Substitutions in an antibody Fv against PEG10

Target, retrotransposon-derived protein PEG10 from Zancudomyces culisetae: MGETEPKTPEIEKFSGAAEQFVPFMAQIRRQFWAKSDAFPTEKKKIAFISAHFSGHAATWFDDIIESEAQLPETAPKLLSSYEML

Starting Fv: VH: DVQLQESGPSLVKPSQTLSLTCSVTGDSVTRRQRSWIRKFPGNRLEYMGYVSRRGKPYYNPSLKSRISITRDTSKNQYYLDLNSVTTEDTATYYCANNFLLYWGQGTLVTVSA VL: DIVLTQSPATLSVTPGNSVSLSCRASQSVYRFLHWYQQKSHESPRLLIKYASLRLSGIPSRFRGRGRGTRFRLSINSVETEDFGMYFCQQNFLGHFTFGGGTKLEIK

Backbone model:
Amino acid sequence: MGETEPKTPEIEKFSGAAEQFVPFMAQIRRQFWAKSDAFPTEKKKIAFISAHFSGHAATWFDDIIESEAQLPETAPKLLSSYEML
Amino acid sequence: DVQLQESGPSLVKPSQTLSLTCSVTGDSVTRRQRSWIRKFPGNRLEYMGYVSRRGKPYYNPSLKSRISITRDTSKNQYYLDLNSVTTEDTATYYCANNFLLYWGQGTLVTVSA
Amino acid sequence: DIVLTQSPATLSVTPGNSVSLSCRASQSVYRFLHWYQQKSHESPRLLIKYASLRLSGIPSRFRGRGRGTRFRLSINSVETEDFGMYFCQQNFLGHFTFGGGTKLEIK
């Protein structure tokens, strides 16, 4: 598609209020649905999610990413699919 | 092969500081989040805290006024200091890596007059 | 703090039968719940991470399920090596807590 995609509102970064995690992830999922061509792989989706954490939540999510980066490719991983979140 | 081994005194008197060392082999102490966990008599586990890969600690809020977790990269070790102990701190203490995948053997520390 | 409540406290089973262990969280931890086994005189061993992801080398008779506040660990056809303590643990947003444990013992 050569046409310009509509600009979507920027997603506010998630900083760790547990009750806001469901709404936060819903906003993320809407981006994936609306802009599917921008997110052709699970890795790109996880990178996008990761970029929207801040503060304590970013530290926490980074530790998940790093812990799974150490696993063999054949090991089961949470981050093999964003839908596992 | 990654191995974790706790060391330190097995007996500590009330009001003193409990100090333990975790020696890490087969991995750099800075490469992973490094945790301390304890198991009380009666099989209850308590997560005590960690030091992150960048050296930032995180502590269980129930302990945060008494606990310190630090590391020494030149010795490839990290440490637990628990101040002002009471008999209720008697437990087996474990060091572990991130996501609690690798655990040390555990060391029993008794707090007794 | 997120409280994890495990039930039953003790579960007696004859080898070959199947069991299901329960872990309930006081608030949603999403999938950030993990299961450990601890046999006598051993350190805990991680069995299942993120509710359902069995670690390499863990027998397929161990299965985890759940999301949110209710989680179960199933052991099909319990073997004599399976007896010991089972703990759930959550780490949602970096807040680590353990359940009180379930003792699996021979009937």

The site spans helical target residues, including A18, F21, W60 and D63 to Q70, and loop residues such as F14, G16 and P76 to L78. Light-chain loops meet its hydrophobic side chains, while heavy-chain arginines reach D63 and Q70. Numbering is sequential along each chain. All structures and changes in binding here are computed, not measured. Each design is built from and compared with the best design so far, initially the starting Fv.

1. Does predicted binding rise after heavy-chain F99->M / light-chain Y30->Q / F92->M / G94->R? Result: No, it falls steeply. Three aromatic rings go at once: heavy-chain F99 from target I64 and S67, light-chain Y30 from target F21 and V22, and light-chain F92 from target A18, F21 and W60. The variant has no reliable pose, and no single substitution can be blamed.

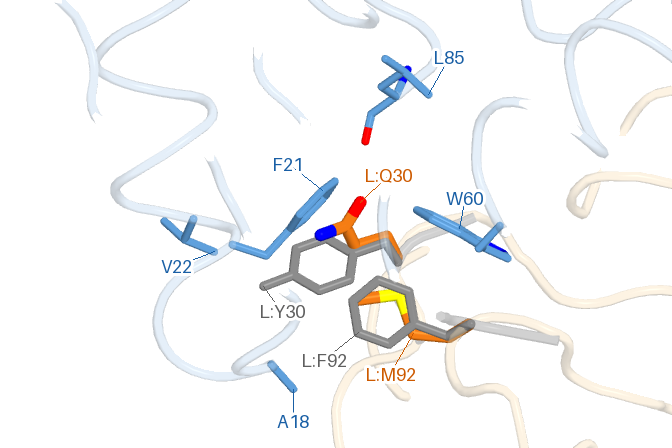
Light-chain F92->M / Y30->Q laid onto the earlier pose near target A18, F21, V22 and W60, with old side chains gray, new ones orange and target residues blue. Throughout, dashed lines are the polar contacts of just the one model drawn; only those that persist from model to model count as bonds in the text.

2. Is heavy-chain Q33->H / light-chain F92->Y predicted to raise binding? Result: It isn't; it lowers it. Heavy-chain H33 finds target T59. Light-chain Y92 keeps target W60 and hydrogen-bonds to the L85 backbone, but leaves A18 and F21. The pose shifts, and the new contacts apparently fail to repay losses that include heavy-chain R32's hydrogen bond to target Q70.

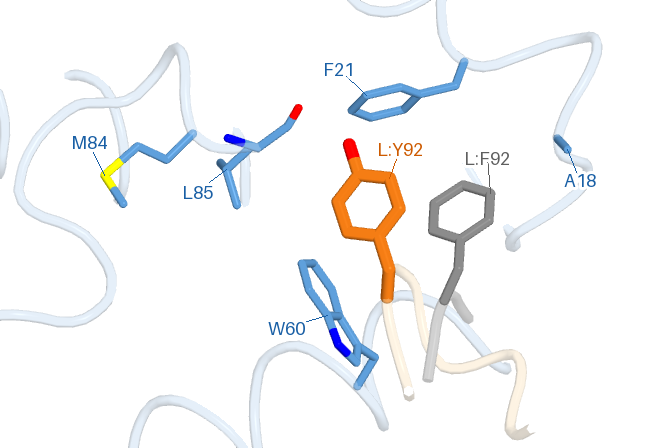
Light-chain F92->Y with target A18, F21, W60 and L85.

3. Is predicted binding better after light-chain Y50->M / F92->V, or not? Result: Not. It's much worse. The original rings rest on target L78 and on A18, F21 and W60, respectively. Flexible methionine and small valine may cover these surfaces poorly, though the model gives no dependable pose to inspect.

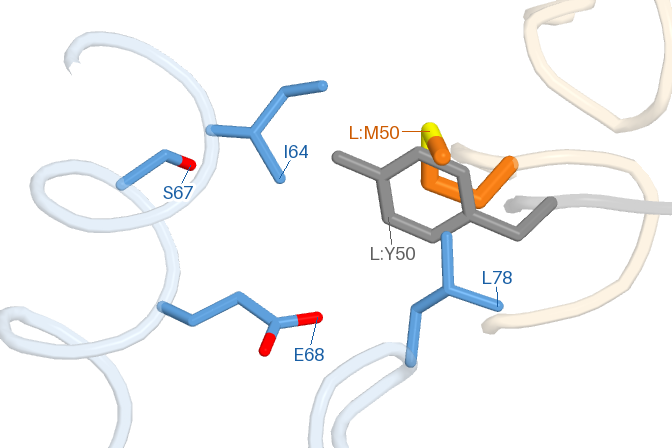
Light-chain Y50->M with target I64, S67, E68 and L78.

4. Up, down, or flat: how does light-chain Y50->K / L93->I affect predicted binding? Result: Down, sharply. Light-chain K50 trades packing on target L78 for a salt bridge with E68. Light-chain I93 still touches target F14, G16 and W60, but loses the backbone hydrogen bond to H56. An exposed salt bridge competes with water and may be poor compensation.

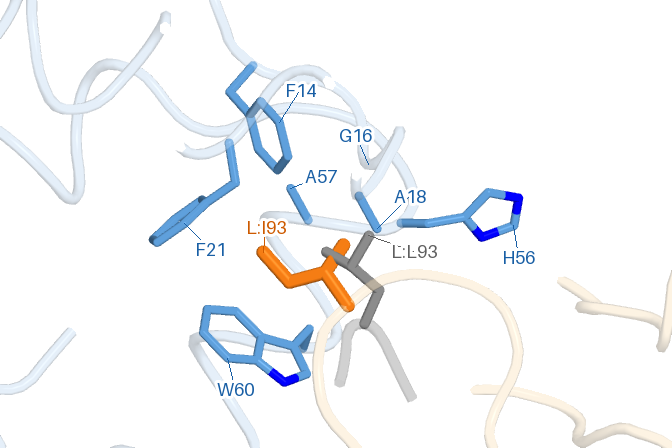
Light-chain L93->I with target F14, G16, H56 and W60.

5. Does predicted binding rise after light-chain Y50->W / F92->V? Result: No, it drops heavily. Tryptophan keeps a ring where tyrosine meets target L78, yet no credible pose emerges. The valine shared with design 3 may be responsible, by removing the ring against target W60, but it is never tested alone.

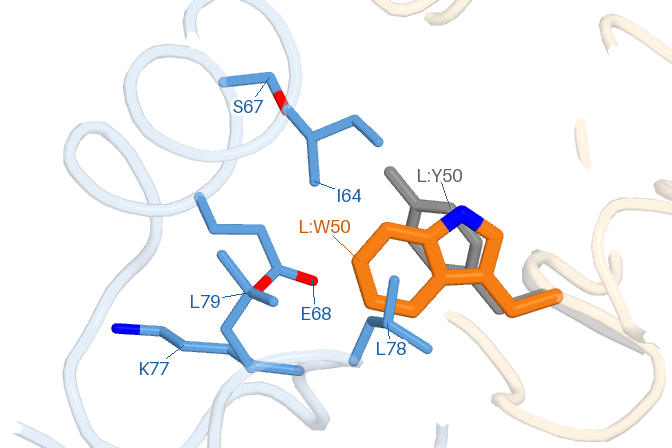
Light-chain Y50->W laid onto the earlier pose near target I64, E68 and L78.

6. Is light-chain R31->Y / L93->F predicted to raise binding? Result: It isn't; it lowers it greatly. The arginine hydrogen-bonds to the target M84 backbone, and the leucine lies among target F14, G16, A18 and W60. Rigid rings may fit these spaces badly, but the pose is too uncertain to tell.

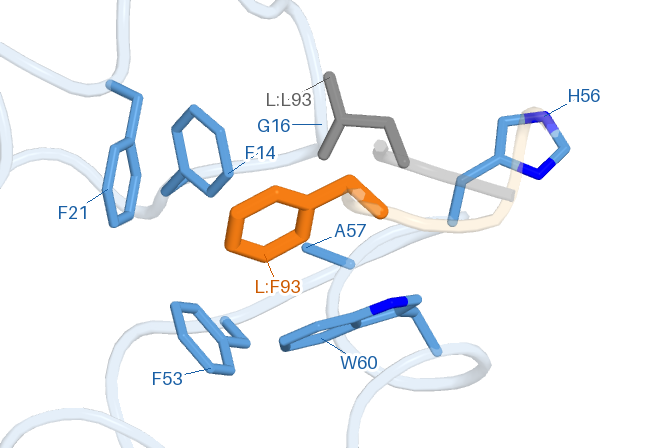
Light-chain L93->F with target F14, G16, H56 and W60.

7. Is predicted binding better after light-chain Y30->I / R31->K, or not? Result: Better, yes. Light-chain I30 keeps target F21 and exchanges V22 for L85, a hydrophobic setting that plausibly suits isoleucine. Light-chain K31 only grazes the target, while framework R67 on the same chain takes over the hydrogen bond to the target M84 backbone. Both substitutions carry forward, their contributions unseparated.

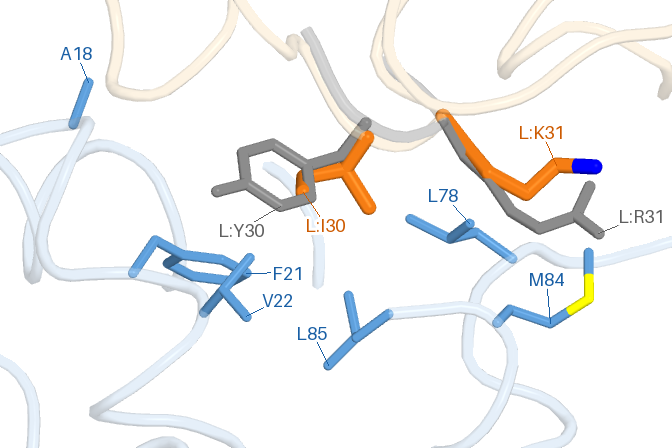
Light-chain Y30->I / R31->K with target F21, V22, M84 and L85.

8. Up, down, or flat: how does light-chain I30->L / R54->K affect predicted binding? Result: Down. Light-chain L30 holds target F21 but loses L85, and light-chain K54 gives up a faint contact with target P76. Leucine and isoleucine differ only in branching, so shape may matter here, although the lysine could also contribute.

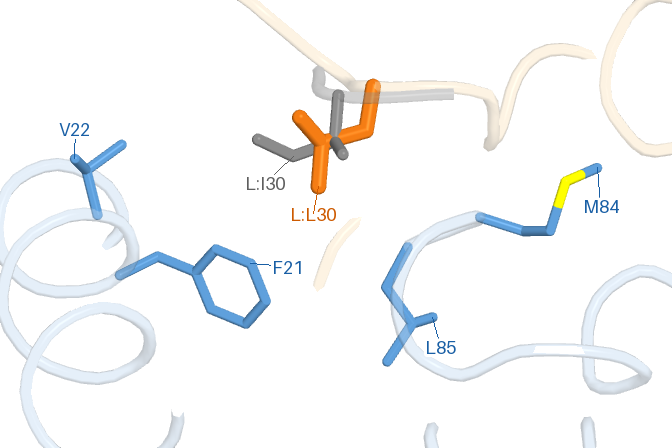
Light-chain I30->L with target F21, V22, M84 and L85.

9. Does predicted binding rise after heavy-chain R34->Q / K56->T / L101->A / light-chain N91->D? Result: Yes, it rises. None of the heavy-chain positions steadily touches the target before or after, and light-chain D91 keeps the backbone hydrogen bond to target W60. Light-chain L93 gains target A57, while light-chain F92 loses target F21 and heavy-chain R31 replaces R32 at target Q70. These contacts do not explain the gain. All four substitutions carry forward.

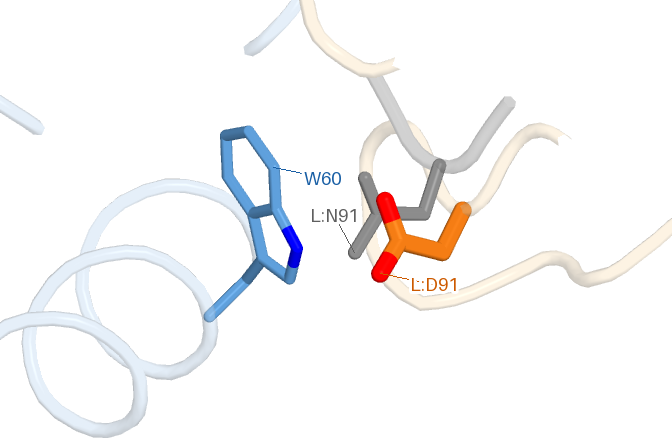
Light-chain N91->D with target W60.

10. Is light-chain F92->Y / L93->Y predicted to raise binding? Result: It isn't; it lowers it severely. Both original side chains pack against target W60, with A18, G16 and A57 nearby. Added bulk and hydroxyls may suit this nonpolar patch poorly, though no trustworthy pose is available.

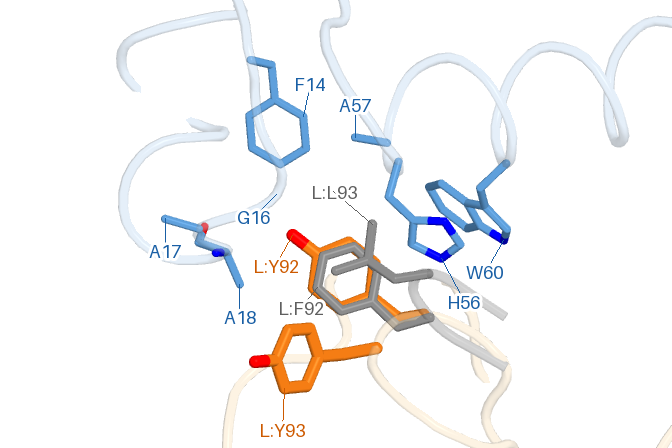
Light-chain F92->Y / L93->Y laid onto the earlier pose near target G16, A18, A57 and W60.

11. Is predicted binding better after heavy-chain R31->T / light-chain S28->R / D91->Y / L93->M, or not? Result: Not. It's far worse. Light-chain Y91 adds packing on target W60 and a hydrogen bond to D63, and light-chain R28, like the serine, only brushes target A18. However, heavy-chain T31 loses the hydrogen bond to target Q70, and light-chain M93 loses target G16 and the bond to H56. Those losses may outweigh the additions.

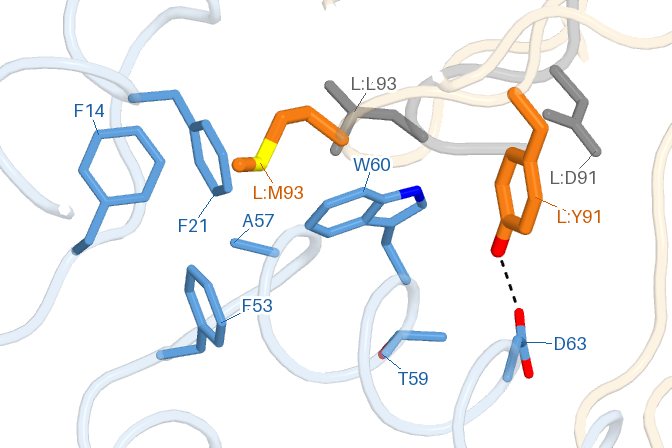
Light-chain D91->Y / L93->M with target F14, A57, W60 and D63.

12. Up, down, or flat: how does light-chain L53->W / F92->Y affect predicted binding? Result: Down, by a wide margin. Light-chain L53 nestles against target P76, K77, L78 and M84, whereas tryptophan meets L71 and A75 in a shifted pose, perhaps because it cannot fit the same spot. Light-chain Y92 also trades target A18 for F21, so the cause remains ambiguous.

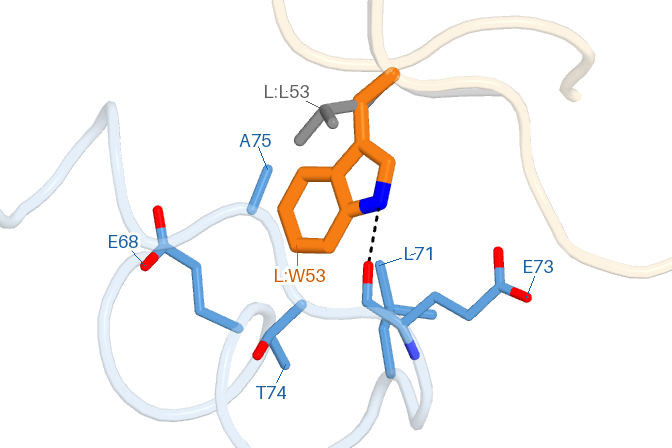
Light-chain L53->W near target E68, L71 and A75, with the old binder laid onto the new pose.

13. Does predicted binding rise after light-chain K31->W / F92->A? Result: No, it falls a long way. A bulky ring replaces a lysine that only skims target M84 and L85, while alanine removes the ring against target A18 and W60. That lost packing is a plausible cause, but the model settles on no pose.

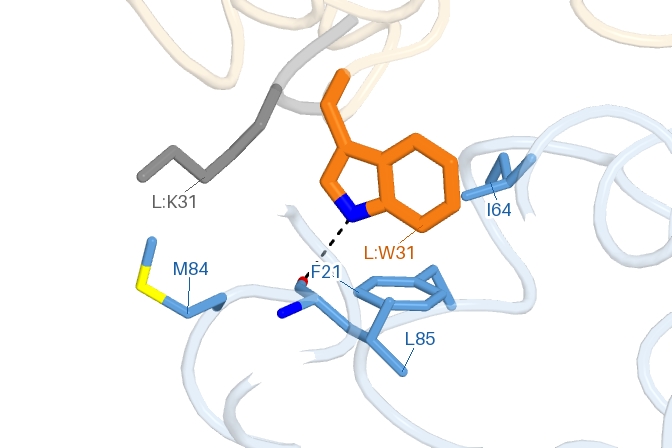
Light-chain K31->W with target F21, I64, M84 and L85.

14. Is heavy-chain R31->H / F99->H / light-chain S28->D / F32->K predicted to raise binding? Result: It isn't; it lowers it drastically. The histidines replace side chains touching target Q70 and S67, and the aspartate alters a marginal contact with A18. The lysine puts charge where a ring packs on target W60, I64 and L78, which is probably costly, though no convincing pose confirms it.

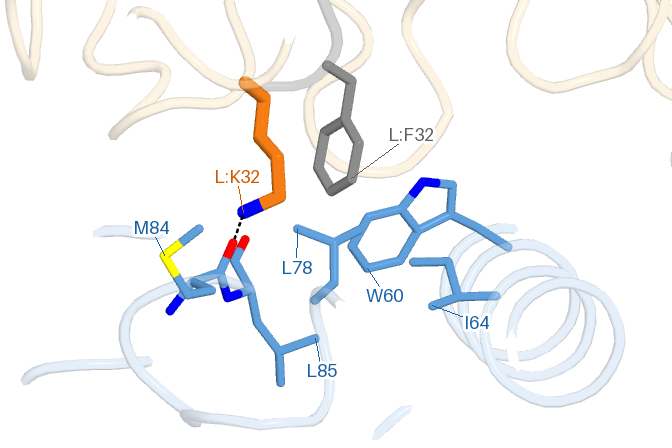
Light-chain F32->K with target W60, I64 and L78.

15. Is predicted binding better after light-chain S28->M / F32->L / L53->I / L93->S, or not? Result: Not. It's much worse. On the light chain, M28 remains peripheral, L32 retains only target W60, I53 loses steady contact, and S93 merely grazes its old patch. The pose shifts and light-chain D91 loses its hydrogen bond to target W60. Diminished packing at several positions probably adds up.

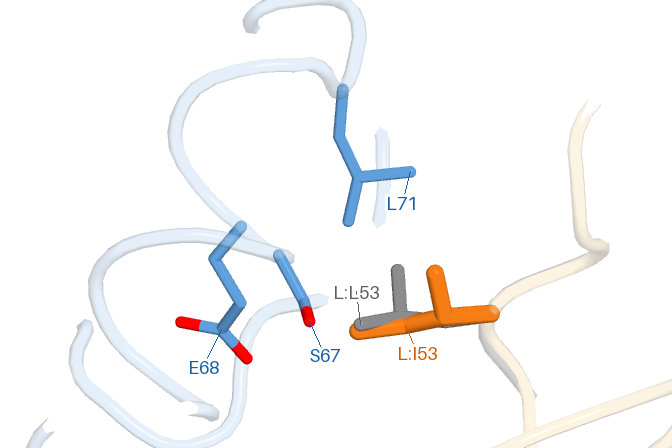
Light-chain L53->I near target S67, E68 and L71, with the old binder laid onto the new pose.

Design 9 is the overall best, with a confidently modelled interface and predicted binding far better than the start. It carries heavy-chain R34->Q / K56->T / L101->A / light-chain Y30->I / R31->K / N91->D.

Final Fv: VH: DVQLQESGPSLVKPSQTLSLTCSVTGDSVTRRQQSWIRKFPGNRLEYMGYVSRRGTPYYNPSLKSRISITRDTSKNQYYLDLNSVTTEDTATYYCANNFLAYWGQGTLVTVSA VL: DIVLTQSPATLSVTPGNSVSLSCRASQSVIKFLHWYQQKSHESPRLLIKYASLRLSGIPSRFRGRGRGTRFRLSINSVETEDFGMYFCQQDFLGHFTFGGGTKLEIK

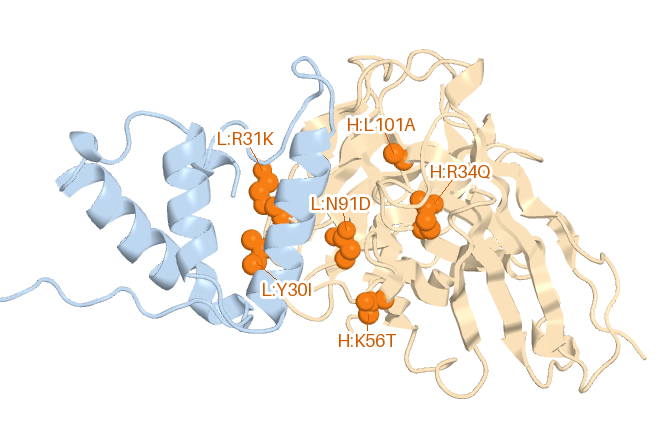
The final complex, with the target pale blue, the binder pale orange and side chains that differ from the start as orange spheres.

The predictions favor a hydrophobic light-chain grip around target W60: phenylalanines at light-chain 32 and 92, leucine at 93, and backbone hydrogen bonds from 91 and 93 to target W60 and H56. Beside it, they favor light-chain I30 against target F21, light-chain Y50 against target L78, and light-chain L53 against the target loop from P76 to L78. At the polar edge, the best model places heavy-chain R31 on target Q70, heavy-chain R53 on target D63 and E66, and heavy-chain F99 on target S67, with light-chain R67 bonding to the target L85 backbone.

They disfavor shrinking or adding polarity to the central rings, reshaping either leucine, and trading hydrophobic packing for new polar contacts. Because every design combines substitutions, these preferences are inferred from patterns and are not established position by position.